Interviewer: The target is the cysteine-rich CWC protein from Actinomycetota, or possibly one domain of it: MTELVESTAPQRWCDRCGEPAEAGAHEACAAARALEPPRYCAHCRRRMKVQVVPTGWSAVCVEHGEIRG

The starting design is a minibinder of 90 residues: SLKHYYKMLVNVVDENEPMDLWLMATQKTGKLIIRKMKNGEPVMVNGMLYRFKALEAVEISEDEWNKRLEAFESDSDPDDTPYYIFHVQN

A model of the two together, with the target as the first chain:
Amino acid sequence: MTELVESTAPQRWCDRCGEPAEAGAHEACAAARALEPPRYCAHCRRRMKVQVVPTGWSAVCVEHGEIRG
Amino acid sequence: SLKHYYKMLVNVVDENEPMDLWLMATQKTGKLIIRKMKNGEPVMVNGMLYRFKALEAVEISEDEWNKRLEAFESDSDPDDTPYYIFHVQN
């Protein structure tokens, strides 16, 4: 039993570059995401509403909710 | 305190779609960030590295900043233009 990560909903889009998640390897995107907030909603590709604050960041998709880092 | 507010138009890396970046910082830090982004240089903000190219930058009033924050916090904002709001620690 391994892990269910944060959401079980399908993630169809790369949250860094906005391309389909299954198109290419997205290795550079994953490395960048370790250091930056997401730019796109992984569920619908809408651009995230992002606030960068001293304690981290918050990113909101109007349809799929908020994630924080 | 000495908070200053800026509105920037930035290019997202590897895209041709400019976006707004709204910045609150001290004047010294804000000017440094603007200069680096205008040059396309990476900039460290609140411990994270960002790579934007700034196309325009202008200082704005606190009232204009507060209006943007109110719109950002509203779920009914009709503008689908992406933007980032940066609250920069000194």

Where do they meet?

Designer: The binder's fifth strand pairs with the target strand at Val50 and Val52. Binder Met48 and Tyr50 cover a largely nonpolar target patch including Leu35, Pro37 and Trp57, while binder Glu15 and Glu17 face target Arg47. All structures and outcomes here are computed, not measured.

Interviewer: What does His87Glu do?

Designer: Binder His87, in the fifth strand, hydrogen-bonds to target Gln51, pairs with the Val52 backbone and touches Val53. With glutamate the modelled interface improves, and this becomes the working design. Those contacts all persist, so they don't explain the gain. New ones elsewhere may contribute, including a salt bridge from binder Glu15 to target Arg39.

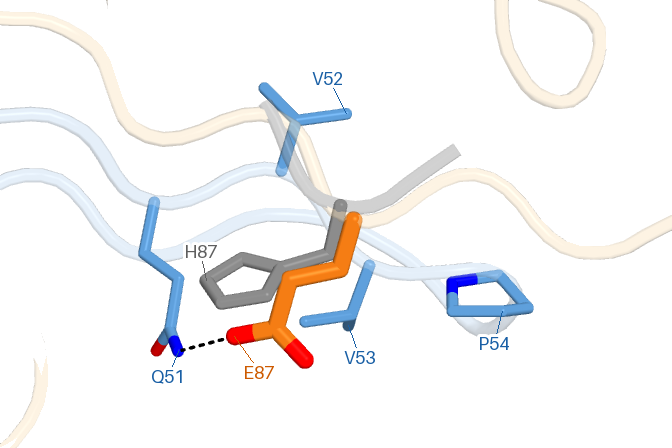
His87Glu, with the old side chain gray, the new one orange, and target Gln51, Val52 and Val53 blue. Each close-up shows one of several predicted models, with close polar atoms joined by dashes; the description keeps to bonds found in a majority of the models.

Interviewer: And Phe72Leu, in the binder's second helix?

Designer: The phenylalanine rests against target Lys49, Gln51 and Val60. This design is predicted to bind worse, so the ring stays. Leucine makes no lasting contact with the target, probably because it cannot reach as far.

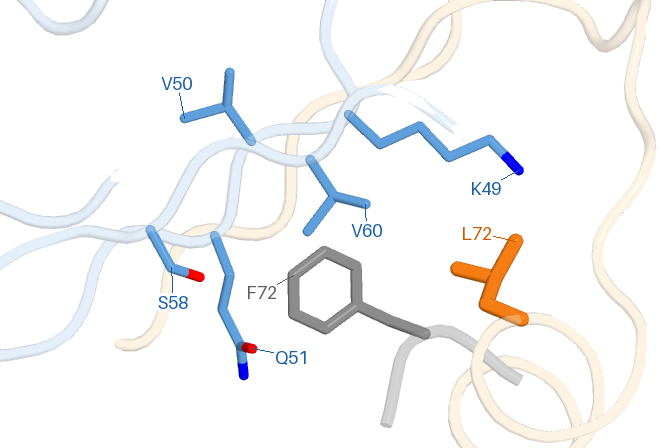
Phe72Leu beside target Lys49, Gln51 and Val60.

Interviewer: How does Pro82Glu fare?

Designer: This loop proline lies against target Arg47. The mutation is strongly disfavored by the calculation, even though glutamate keeps the contact and adds a salt bridge to that arginine. The contacts don't account for this; perhaps proline's rigidity shapes the approach to the binder's fifth strand.

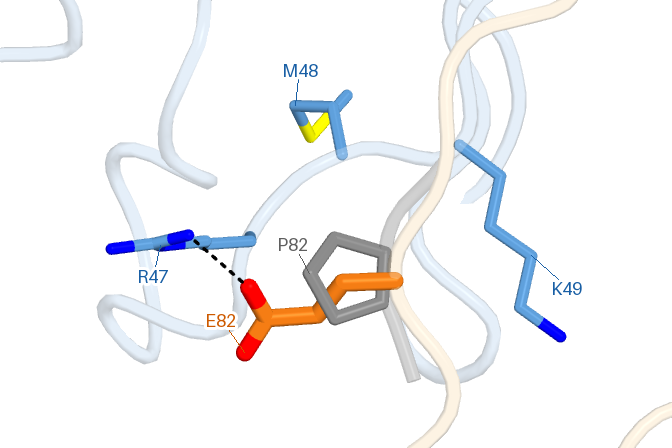
Pro82Glu with target Arg47, Met48 and Lys49.

Interviewer: What about Val12Pro?

Designer: Val12, in the binder's first strand, touches target Arg39. The modelled interface deteriorates sharply, and the binder can no longer be placed reliably. Proline lacks the backbone NH used in strand pairing, so it may disturb the binder's own sheet.

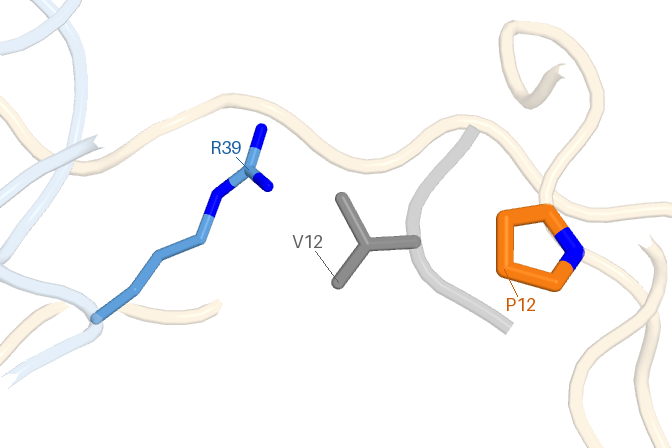
Val12Pro laid onto the earlier design's pose, with target Arg39.

Interviewer: What happens with Tyr83Leu?

Designer: Tyr83, in the binder's fifth strand, leans on target Lys49 and shares a backbone hydrogen bond with Val50. Leucine is expected to hurt. The binder shifts, and the new residue only grazes target Arg47, Met48 and Val50. A broad ring probably suits the lysine's long hydrocarbon stem better.

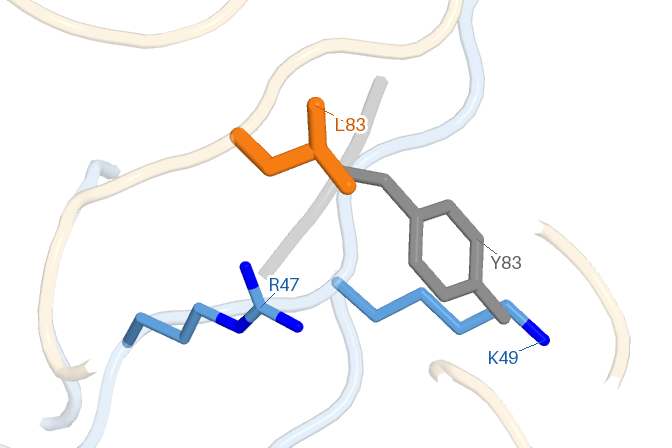
Tyr83Leu near target Arg47 and Lys49.

Interviewer: And Tyr50Phe, in the binder's fourth strand?

Designer: The tyrosine contacts target Pro37 and Val52. Phenylalanine is favored by the calculation and joins Glu87 in the working design. Its ring still meets target Pro37, and binder Tyr84 gains a hydrogen bond to target Arg47. Removing the hydroxyl plausibly suits these nonpolar surroundings.

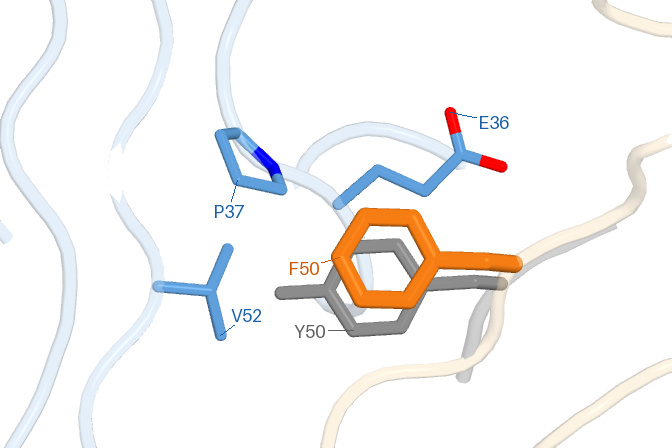
Tyr50Phe with target Glu36, Pro37 and Val52.

Interviewer: What comes of Glu87Ile?

Designer: Binder Glu87 hydrogen-bonds to target Gln51, besides its contacts with Val52 and Val53. The isoleucine design is predicted to bind worse, so glutamate remains. Backbone pairing and the Val53 contact survive, but the bond to Gln51 goes. Histidine and glutamate both make that bond, which suggests a polar side chain is useful here.

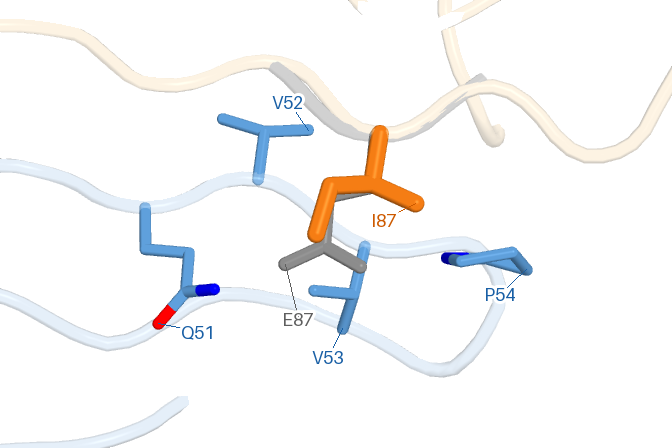
Glu87Ile alongside target Gln51, Val52 and Val53.

Interviewer: How about Met19Glu?

Designer: Met19, in the binder's second strand, only brushes target Arg47 and Met48. The modelled interface deteriorates. Glutamate forms salt bridges with target Arg39 and Arg47, but binder Glu15 loses its bonds to target Tyr40 and Arg47. The new acid may be competing with an existing one.

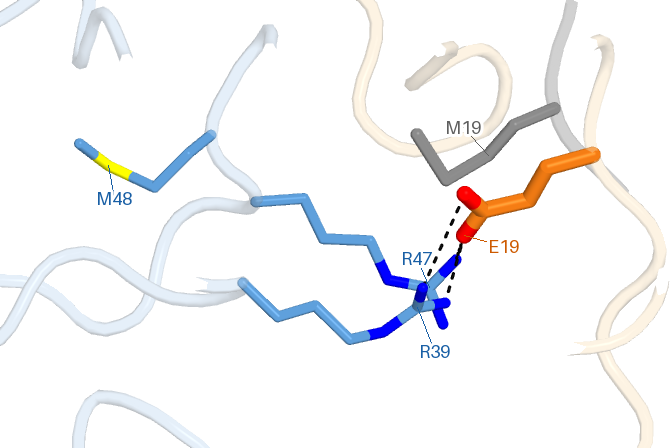
Met19Glu with target Arg39, Arg47 and Met48.

Interviewer: What does Asp80Thr change?

Designer: This loop aspartate forms a salt bridge with target Arg46 and touches Val62. Replacing it is expected to hurt a great deal. Threonine holds no steady contact, and binder Tyr84 loses its hydrogen bond to target Arg47. The negative charge likely helps tether the loop.

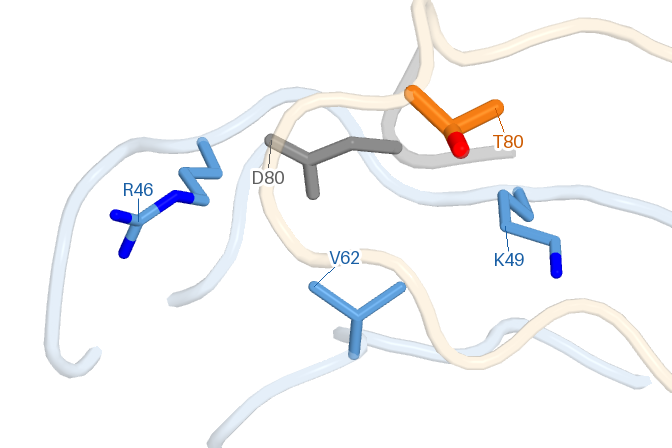
Asp80Thr near target Arg46, Lys49 and Val62.

Interviewer: And Glu15Met together with Pro82Glu?

Designer: Binder Glu15, in a loop, pairs with target Arg39 and Arg47 and hydrogen-bonds to Tyr40; the proline touches Arg47. This design is predicted to bind far worse. In a shifted pose, methionine lies against target Arg16 and Arg39, and the new glutamate touches Arg47. Losing the polar bonds may matter, but Pro82Glu is already costly alone, so methionine's share is unclear.

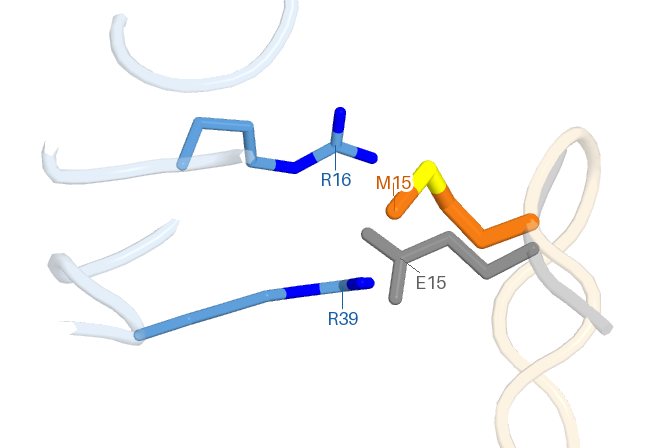
Glu15Met with target Arg16 and Arg39, the old binder laid onto the new pose.

Interviewer: Where does Tyr84Leu lead?

Designer: Tyr84, in the binder's fifth strand, hydrogen-bonds to target Arg47 and covers Val50. The calculation strongly disfavors leucine. It still meets Val50 but cannot make the side-chain hydrogen bond, and binder Glu15 and Asp80 lose salt bridges to target Arg47 and Arg46, respectively. Tyrosine may help organize this polar network.

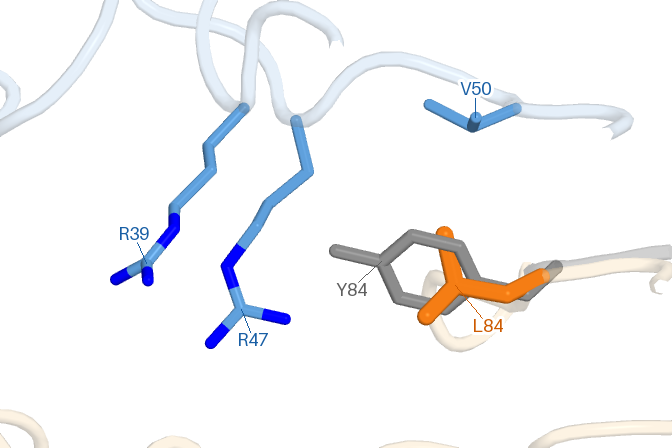
Tyr84Leu with target Arg39, Arg47 and Val50.

Interviewer: What about Tyr83Asn?

Designer: Again the tyrosine starts against target Lys49, its backbone bonded to Val50. The modelled interface deteriorates. Asparagine keeps the backbone bond but gives up the lysine contact. Leucine loses that contact too, so both results point toward the ring itself being valuable.

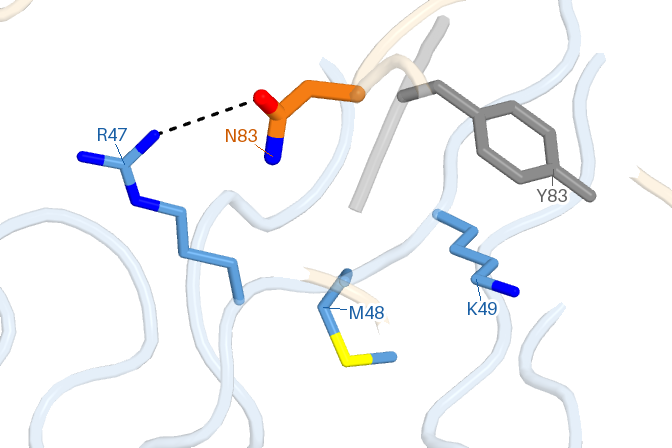
Tyr83Asn beside target Arg47, Met48 and Lys49.

Interviewer: How do Leu49Tyr and Asp77Met do together?

Designer: Binder Leu49, in the fourth strand, pairs backbones with target Leu35, and binder Asp77, in a loop, forms a salt bridge with target Lys49. Predicted binding is about the same, and the working design is unchanged. Tyrosine preserves the backbone bond, while methionine settles against target Lys49 and Val60. New nonpolar contacts may offset lost polar ones, including binder Asp80's bridge to target Arg46, but the mutations' effects cannot be separated.

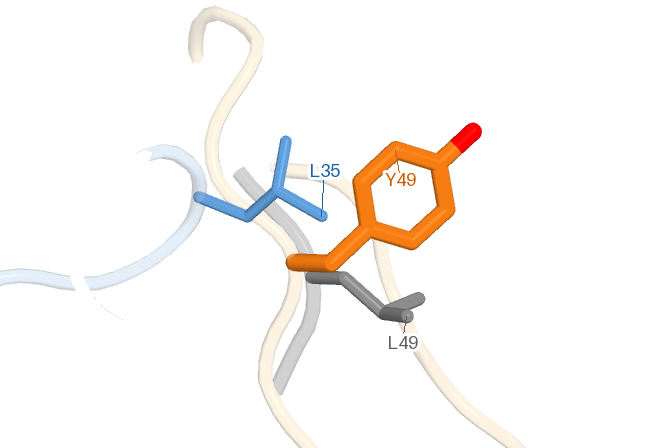
Leu49Tyr next to target Leu35.

Interviewer: And Met48Arg, in the binder's fourth strand?

Designer: The methionine nestles among target Leu35, Pro37, Val52 and Trp57. Arginine is expected to hurt. Of those partners it keeps only Trp57, probably because a charged tip is poorly suited to a greasy patch.

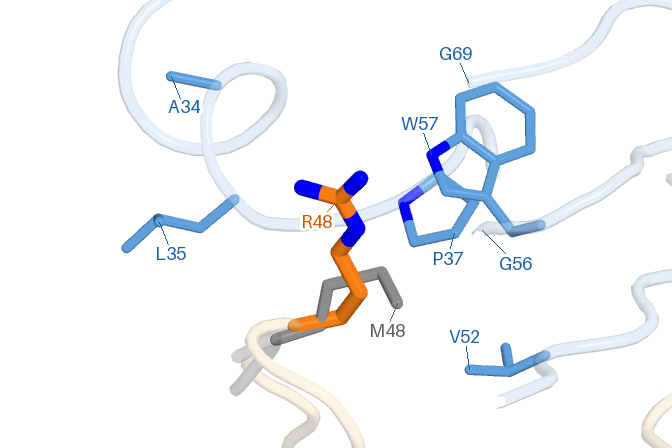
Met48Arg with target Leu35, Pro37, Val52 and Trp57.

Interviewer: What happens with Glu15Lys plus Ile85Tyr?

Designer: The glutamate engages target Arg39, Arg47 and Tyr40. The isoleucine, in the fifth strand, pairs with the target backbone at Val50 and Val52 and touches Gln51. The combination is predicted to bind much worse. Tyrosine keeps isoleucine's contacts, but the pose moves, and lysine bonds to target Glu19 and the Cys17 backbone, close to the like charge of Arg45. Reversing a charge among arginines is a plausible cause, though neither mutation appears alone.

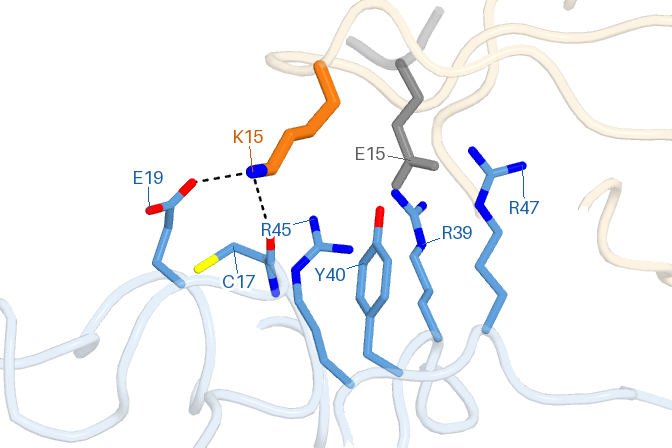
Glu15Lys with target Cys17, Glu19, Arg39, Tyr40, Arg45 and Arg47.

Interviewer: And Phe50Leu with Pro82Ala?

Designer: Binder Phe50 sits against target Pro37, and binder Pro82 against target Arg47. The modelled interface deteriorates greatly. The binder repositions, leucine hardly reaches Pro37, and alanine makes a backbone hydrogen bond with target Val50. Lost aromatic contact, a looser loop or both could be responsible.

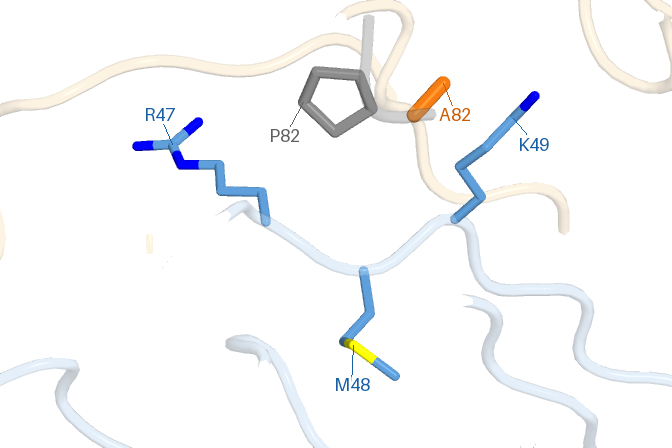
Pro82Ala near target Arg47, Met48 and Lys49.

Interviewer: What about Val12Tyr with Asn46Leu?

Designer: In the working design, Val12 only skims target Arg39 and Arg47. Binder Asn46, in a loop, hydrogen-bonds to the target's Val53 backbone and touches Val53 and Pro54. The pair is expected to help, and both are kept. Tyrosine lies against target Arg39, which gains a salt bridge from binder Asp14, while leucine spreads over target Val52, Val53 and Pro54. Fuller packing at either site may outweigh the lost polar bonds, including those from binder Glu15 and Tyr84 to target Arg47.

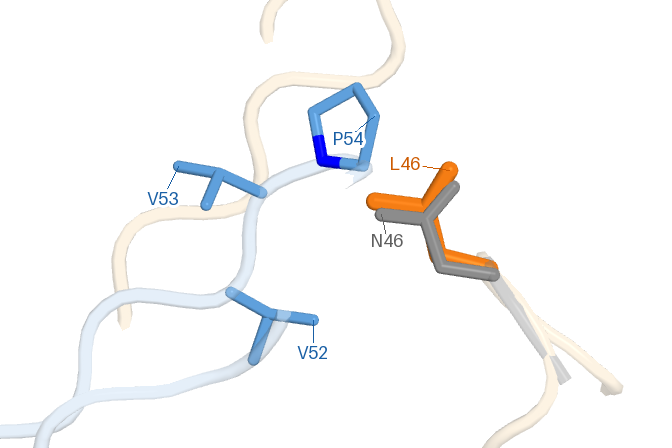
Asn46Leu alongside target Val52, Val53 and Pro54.

Interviewer: Which design comes out best overall?

Designer: The one carrying His87Glu, Tyr50Phe, Val12Tyr and Asn46Leu, which is predicted to bind far better than the start: SLKHYYKMLVNYVDENEPMDLWLMATQKTGKLIIRKMKNGEPVMVLGMLFRFKALEAVEISEDEWNKRLEAFESDSDPDDTPYYIFEVQN

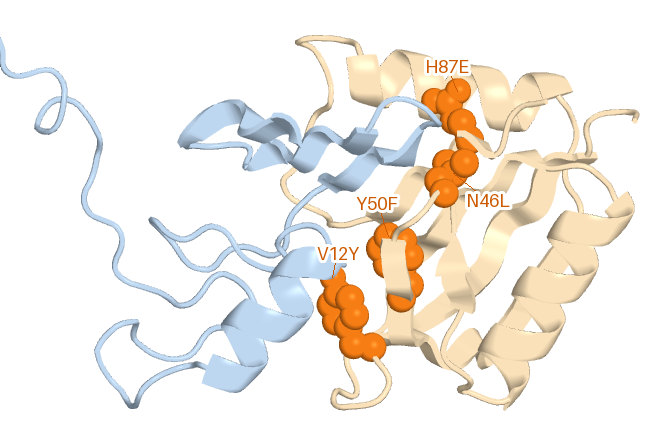
The whole final complex, with the target pale blue, the binder pale orange and the side chains that differ from the start as orange spheres.

Interviewer: So what does this target want from a binder?

Designer: The predictions favor a strand, binder positions 83 to 87, paired with the target backbone at Val50 and Val52. They prefer tyrosines at 83 and 84, glutamate at 87 to meet target Gln51, and phenylalanine at 72 reaching in from the helix.

Over the target's nonpolar surface, they favor methionine at binder position 48 and phenylalanine at 50. Leucine at 46 and tyrosine at 12 are supported only as a pair. Facing the target's arginines, they favor keeping the binder's acidic loop around 15, aspartate at 80 and proline at 82.

The changes to avoid in the binder, by these calculations, are proline at 12, arginine at 48, smaller replacements for the rings at 72, 83 and 84, and probably a positive charge at 15. Extra acids also call for caution: glutamate at 19 or 82 can form a new salt bridge and still leave a design predicted to bind worse.